The target was a TfoX N-terminal domain-containing protein from Hyphomicrobiales.

Target sequence: MLSQGELDDLFCAFGPVRTRPMFGGGGLYADGLMFAIDVDDCIFLKADSSLAEELERRGCRRFAYLARGREVKLNFWSVPEDALDAPEEMARLAHAALAYARSVAEQKARSGKARSSRPHKPPR

Starting nanobody, numbered sequentially along the chain: EVQLVESGGGLVQAGGSLRLSCVASGIIIGNNAMAWYRQPPGNERDWVATIIKEVTMYADSVKGRFTVSRDNAKNTLYLQMNSLEPEDTATYYCWDGKNRIWGQGTLVTVSS

Co-folded model of the target and the binder:
């Protein structure tokens, strides 16, 4: 995992970043939301379809790991190399990731409220 | 002795405007990444706007209503807030990304 000082340098134009340990790496948080992960000193941004298409076009990789012998892909994409030395670009990408993380959290809250207003037959 | 000091907060009616200032001392803000954050009562501090060099970025909730700018001759960061809504009520903080320092905050209260 990157040190706090290294993360502070990389995200200096984006804002303060907090870390929480995760199995195999760390979660990166801003505004209380996980917008990225750090695995083996590689940063992957939480990406909706639009950001994922941009990052794919720039040669970035989707995060994947093996579970039970199967590849599991998450909606996290590596940061392009040129952003590592470009604070404006890193901030733009990180804010896009944070905006997506916020929209997902808001969607979950709205769906939870709708479901709690009507009883459902629980799954077993 | 590095400080960021916010001012310009106060009570304003919904639909009104305020301009916040953040004066830096002990550093020269220059082209540093500078930002405004806000902390609504009982909530966490949220990002509002960033300026680095000439590039500005805004949270979706404030786009089109708020403008961040700076005046390097006065070593000052500004936040122009227009069309204020009660949801904009918060303590507003200035942040310098290079030096990792916060201002003390200035309270903005928007009444309906």
């Amino acid at each position: 995992m990157l040190s706090q000082g290294e993360l502070d340098d990389l995200f200096c134009a984006f804002g303060p970043v907090r870390t929480r340990p995760m199995f195999g790496g760390g979660g990166l948080y801003a505004d209380g939301l996980m917008f990225a992960i750090d695995v083996d000193d590689c940063i992957f941004l939480k990406a909706d379809s639009s950001l994922a298409e941009e990052l794919e076009r720039r040669g970035c990789r989707r995060f994947a790991y093996l579970a039970r012998g199967r590849e599991v892909k998450l909606n996290f994409w590596s940061v392009p190399e040129d952003a590592l030395d470009a604070p404006e670009e890193m901030a733009r990408l990180a804010h896009a990731a944070l905006a997506y993380a916020r929209s997902v959290a808001e969607q979950k809250a709205r769906s939870g409220k709708a479901r709690s207003s009507r009883p459902h037959k629980p799954p077993r | 002795e590095v400080q960021l000091v916010e001012s310009g907060g106060g009570l304003v009616q919904a639909g009104g405007s305020l301009r916040l200032s953040c004066v830096a001392s002990g550093i020269i803000i220059g082209n540093n990444a500078m930002a405004w954050y806000r902390q609504p009562p009982g909530n966490e501090r949220d990002w509002v706007a960033t300026i680095i060099k000439e590039v500005t970025m805004y949270a979706d909730s404030v786009k089109g209503r708020f403008t961040v700018s700076r005046d390097n001759a006065k070593n000052t960061l500004y936040l122009q807030m227009n069309s204020l809504e009660p949801e904009d009520t918060a303590t507003y903080y200035c942040w310098d990304g290079k030096n990792r320092i916060w201002g003390q905050g200035t309270l903005v209260t928007v009444s309906s």

All structures and binding outcomes described here were computed rather than measured.

The first variant was A33->G + M57->L. In the starting binder, A33 of CDR1 rested against target A13, and M57 of CDR2 against target A91. By prediction, this variant may well have bound less tightly than the parent. It could not be placed reliably on the target. Glycine may have removed a useful methyl contact, although neither mutation was tested alone.

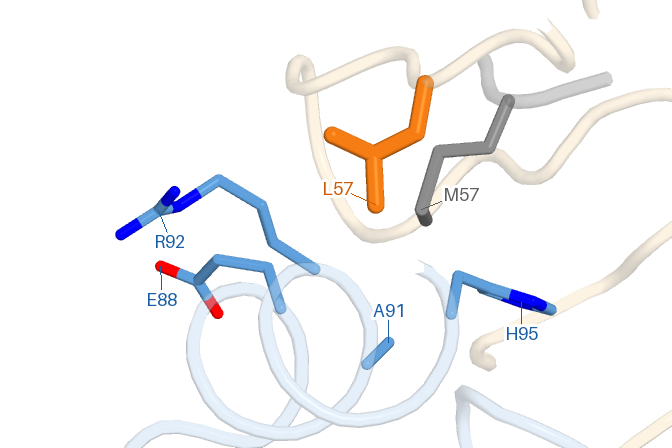
M57->L (old side chain gray, new orange) beside target E88, A91, R92 and H95 (blue). Only one of the repeated predictions is pictured each time, with dashes for its possible hydrogen bonds; a bond that most other predictions lack is treated as absent in the text.

K53->S + M57->T replaced a CDR2 lysine that grazed target E88 and the methionine on target A91. The pair appeared detrimental to predicted binding. Its position was uncertain, but two short, polar side chains may have covered this helix poorly.

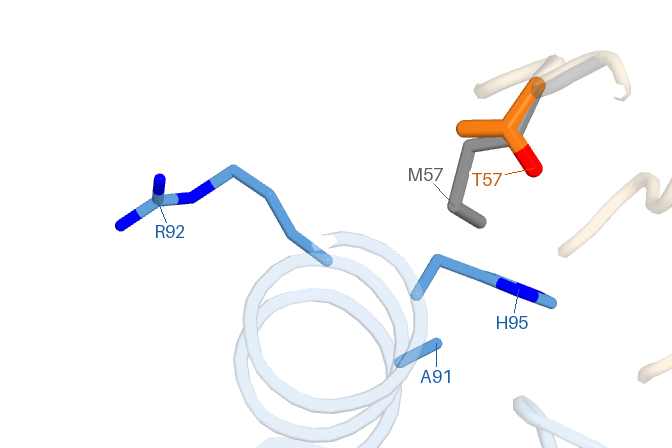
M57->T, laid onto the parent's pose, with target A91, R92 and H95.

K53->S + R100->S changed the same lysine along with R100 of CDR3, which lay against target D8 and formed a salt bridge with target D9. Relative to the parent, it probably bound worse, according to the prediction. No dependable pose emerged. Removing positive charges near acidic target residues was a plausible cause.

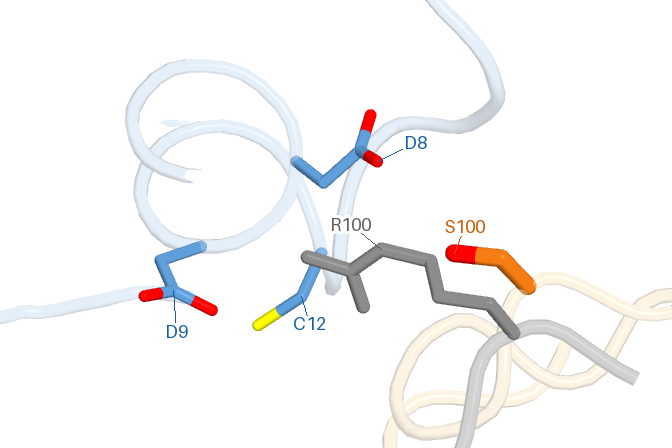
R100->S with target D8, D9 and C12.

A33->N + I52->D altered the binder's contacts with target A13 and, in CDR2, with target E88. Predicted affinity was diminished versus the parent. The new contacts were unresolved, but aspartate may have repelled E88, or asparagine crowded A13.

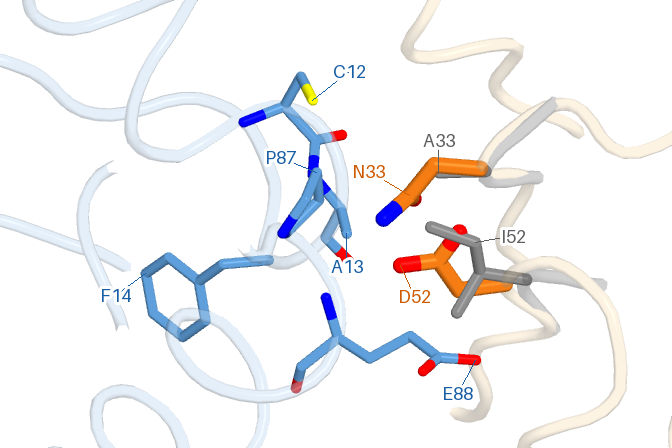
A33->N + I52->D, laid onto the parent's pose, with target C12, A13, F14, P87 and E88.

M57->Y + R100->H exchanged the residues touching target A91 and target D8 and D9, respectively. As modelled, the variant may well have bound less tightly than the parent. Its placement was unreliable. Tyrosine may have been too bulky, while histidine, shorter and mostly neutral, would poorly reproduce arginine's salt bridge.

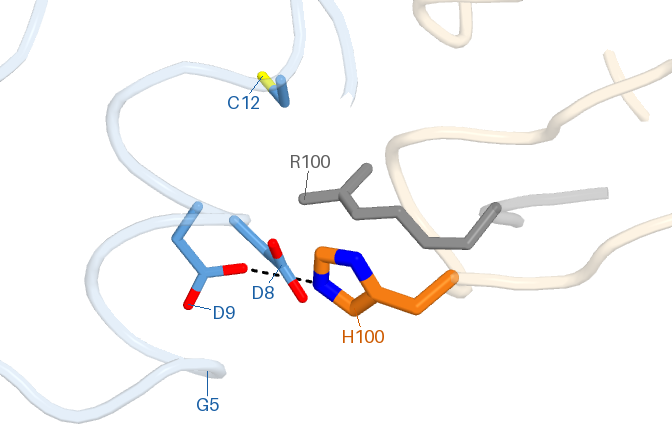
R100->H with target G5, D8, D9 and C12.

I52->V + M57->L changed the CDR2 residues lying on target E88 and A91. The pair appeared beneficial to predicted binding and became the parent. Binder V52 touched target A13 as well as E88, and binder L57 reached target R92 as well as A91, although framework W47 lost its backbone hydrogen bond to target D31. Compact aliphatic side chains may have fitted more closely. The presence of L57 here also pointed tentatively to glycine as the first variant's liability.

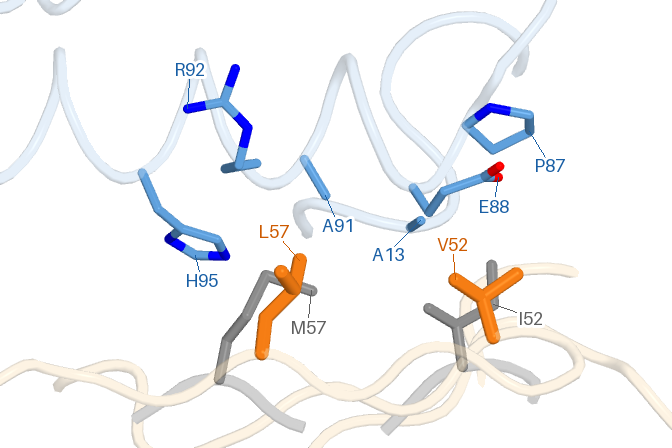
I52->V + M57->L with target A13, E88, A91, R92 and H95.

L57->F put an aromatic ring in place of the leucine against target A91 and R92. Relative to the parent, it was expected to bind far worse. It had no reliable pose, and the broad, rigid ring may not have fitted against the helix.

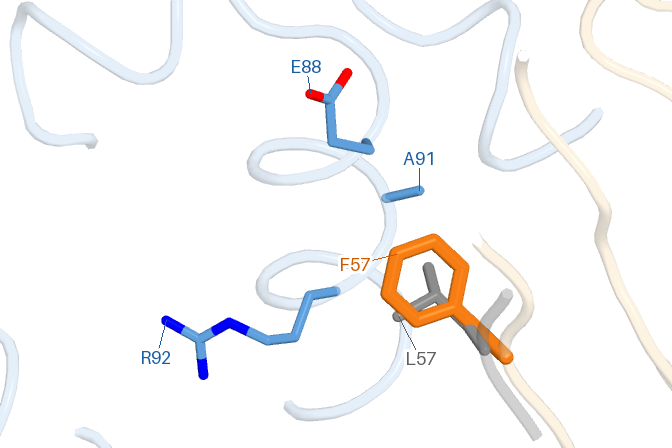
L57->F with target E88, A91 and R92.

G97->F added a side chain to a CDR3 glycine that only brushed target C12. Computed affinity was greatly diminished versus the parent. The complex was poorly defined, perhaps because the ring blocked the loop's close approach.

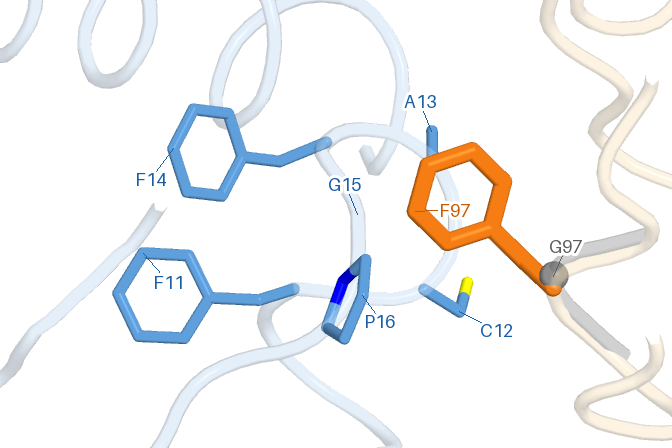
G97->F, laid onto the parent's pose, with target F11 through P16.

V52->R + L57->R introduced positive charges where valine met target A13 and E88 and leucine met target A91 and R92. By prediction, the variant may well have bound far less tightly than the parent. No trustworthy contacts were obtained. Lost nonpolar packing, or repulsion from target R92, could have outweighed any attraction to E88.

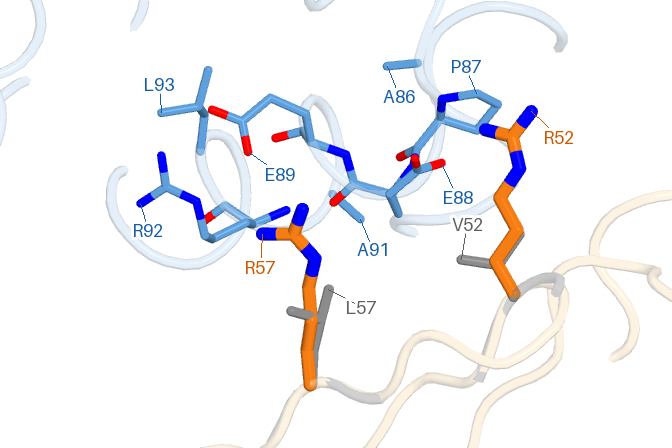
V52->R + L57->R, laid onto the parent's pose, with target E88, E89, A91 and R92.

V52->W + R100->L replaced the valine on target A13 and E88 and the arginine, now salt-bridged to target D8. The pair appeared strongly detrimental to modelled binding. The pose was uncertain, and either tryptophan's bulk or the missing charge could have been responsible.

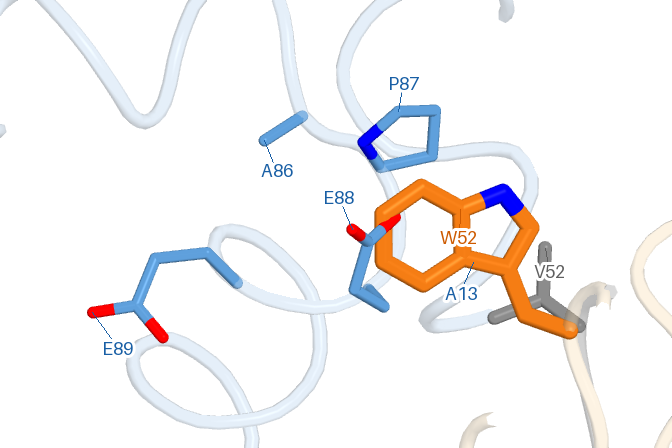
V52->W, laid onto the parent's pose, with target A13 and A86 through E89.

T50->F + L57->P changed a CDR2 threonine in light contact with target A13 and H95, and the leucine on target A91 and R92. Relative to the parent, it was predicted to bind far worse. It could not be positioned with confidence. Phenylalanine may have crowded the interface, or proline distorted the binder's backbone.

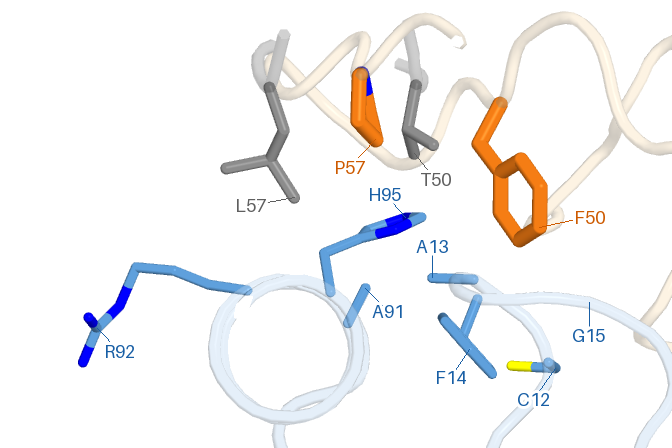
T50->F + L57->P with target C12 through G15, A91, R92 and H95.

G97->V placed a branched side chain at the glycine bordering target C12. Predicted affinity fell far below the parent's. Again no pose was dependable. Since valine fared poorly as phenylalanine had, this position probably needed glycine's small size or backbone freedom.

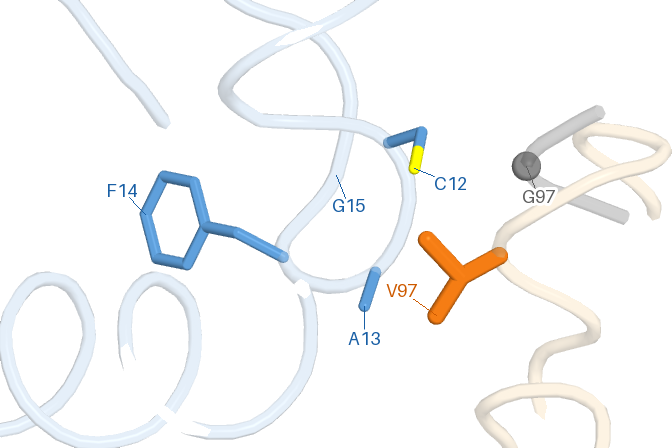
G97->V with target C12, A13, F14 and G15.

N99->T changed a CDR3 residue that made no consistent contact with the target. Taken alone, this mutation may well have tightened modelled binding over the parent, and it was carried forward. T99 also lacked a steady contact, but the binder shifted, and its W47 regained the backbone hydrogen bond to target D31. Local contacts did not explain the gain, which may have arisen through loop shape.

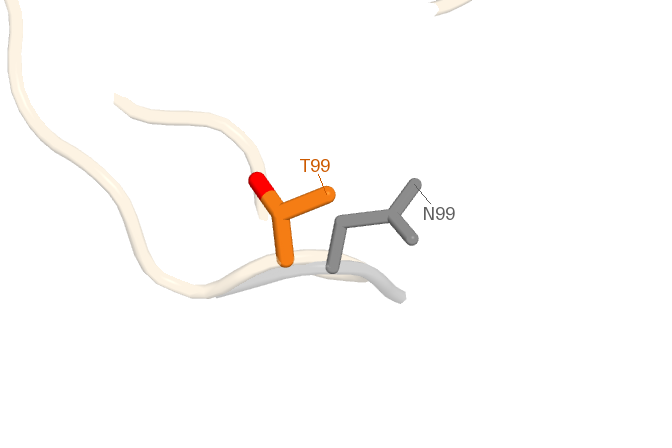
N99->T, with no target residue near enough to be drawn.

V55->N made a polar residue of the CDR2 valine resting on target E88. It appeared detrimental to predicted binding, even though the asparagine formed a hydrogen bond to E88. That bond may not have repaid the cost of stripping water from both polar groups.

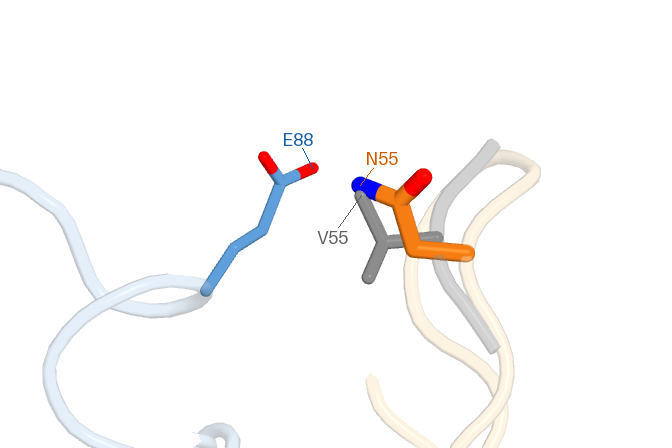
V55->N with target E88.

G97->W + R100->H replaced the glycine near target C12 and an arginine that now lay against target D8, hydrogen-bonded to its backbone and formed salt bridges with both D8 and D9. Relative to the parent, predicted binding was far worse. No reliable arrangement was found. Crowding at binder position 97 was a likely cause, possibly compounded by the lost charge.

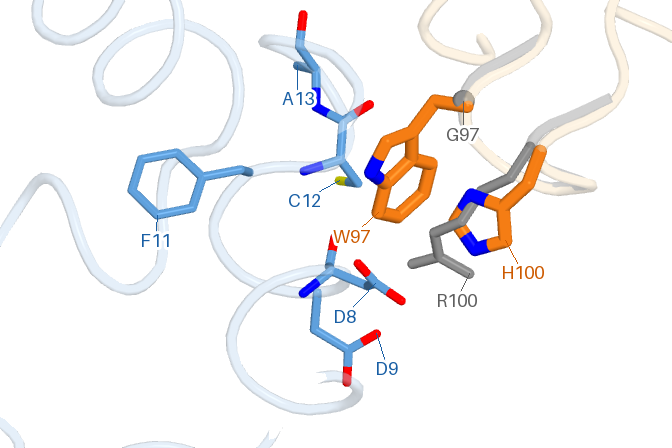
G97->W + R100->H, laid onto the parent's pose, with target D8, D9, F11, C12 and A13.

A33->V + L57->E enlarged the alanine on target A13 and put an acid in place of the leucine on target A91 and R92. Computed affinity was sharply diminished versus the parent. The contacts could not be established. Valine may have been too large, or glutamate a poor substitute for nonpolar packing despite the nearby target arginine.

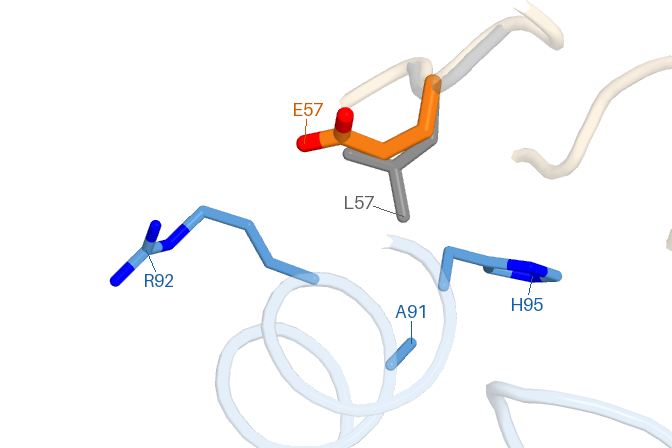
L57->E, laid onto the parent's pose, with target A91, R92 and H95.

V52->L + V55->A lengthened one valine, which touched target A13 and E88, and shortened another, which touched target E88. By prediction, the variant may well have bound far more tightly than the parent, which it replaced. Binder L52 lay against E88 alone, and A55 made no steady contact. Binder K53 gained a backbone hydrogen bond to E88, while binder L57 traded target A91 for H95. Redistributing bulk may have let CDR2 settle better on the helix, but neither mutation could be credited separately.

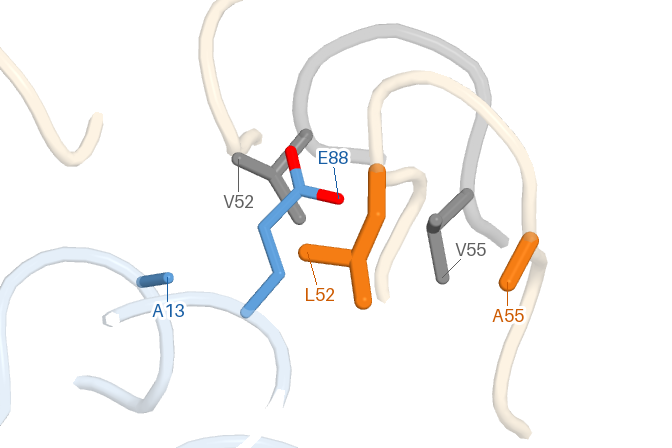
V52->L + V55->A with target A13 and E88.

K53->R kept the positive charge of the residue making that backbone hydrogen bond with target E88. It appeared strongly detrimental to predicted binding. The arginine made no consistent target contact, suggesting that charge alone was insufficient and that its larger head group disturbed the loop's seating.

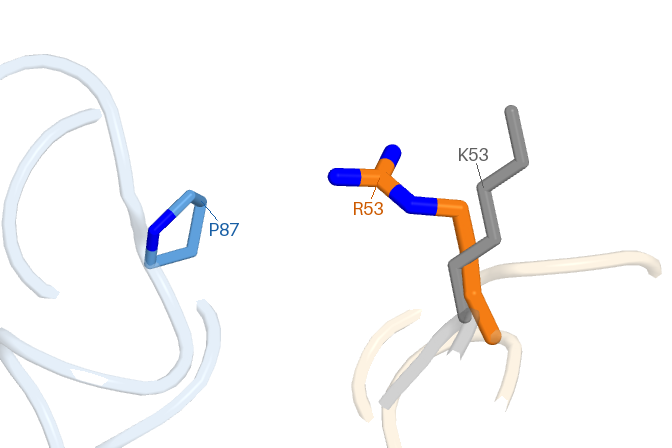
K53->R, with the parent laid onto the variant's pose, near target P87.

L52->Y + K53->S changed both CDR2 residues that engaged target E88. Relative to the parent, it was expected to bind far worse. The tyrosine touched target A13, P87 and E88, but the serine made no steady contact. Binder Y37 gained a hydrogen bond to the backbone of target F14, and binder A55 met E88. Binder L57 returned from target H95 to A91, and binder W47 lost its bond to target D31. The new contacts apparently did not compensate for the lost backbone hydrogen bonds.

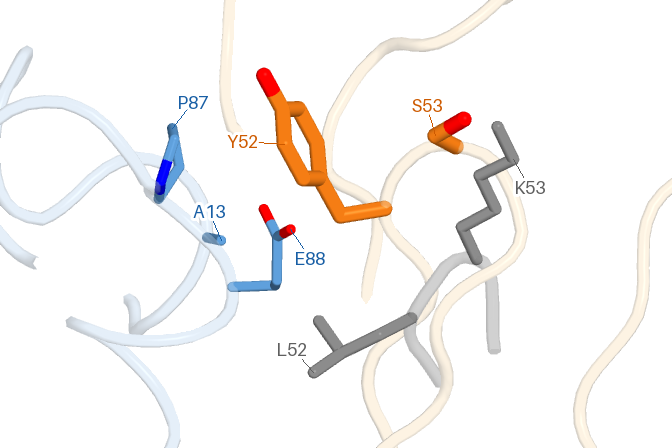
L52->Y + K53->S with target A13, P87 and E88.

The best design carried I52->L + V55->A + M57->L + N99->T. It had a confidently modelled interface and was predicted to bind far better than the starting nanobody.

Final sequence: EVQLVESGGGLVQAGGSLRLSCVASGIIIGNNAMAWYRQPPGNERDWVATILKEATLYADSVKGRFTVSRDNAKNTLYLQMNSLEPEDTATYYCWDGKTRIWGQGTLVTVSS

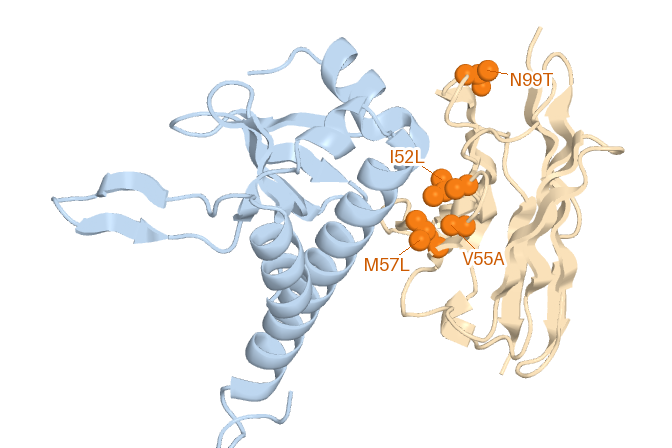
The final complex, with the target pale blue, the binder pale orange and side chains differing from the start as orange spheres.

Overall, the predictions favored aliphatic CDR2 side chains against the target helix bearing E88 and H95. Binder L52 lay on E88 and binder L57 on H95, with binder K53 making a backbone hydrogen bond to E88. Alanine at binder position 55 and threonine at 99 accompanied this fit without steady contacts of their own. Near target D8 through A13, the predictions favored glycine at binder position 97 and, on evidence from paired mutations only, alanine at 33 and a positively charged arginine at 100.

The remaining contacts were never varied. Binder W47 engaged target D31 and H95, binder W95 covered target G15 and P16, and binder W102 also rested on P16. Binder D46 formed a salt bridge with target R102, despite lying near the like charge of target D31.

The predictions disfavored added bulk at binder position 97, asparagine at 55, and variants that replaced K53 or carried aromatic or charged residues at 52 or 57. Modest adjustments of shape were predicted to suit this target better than large rings or added charges.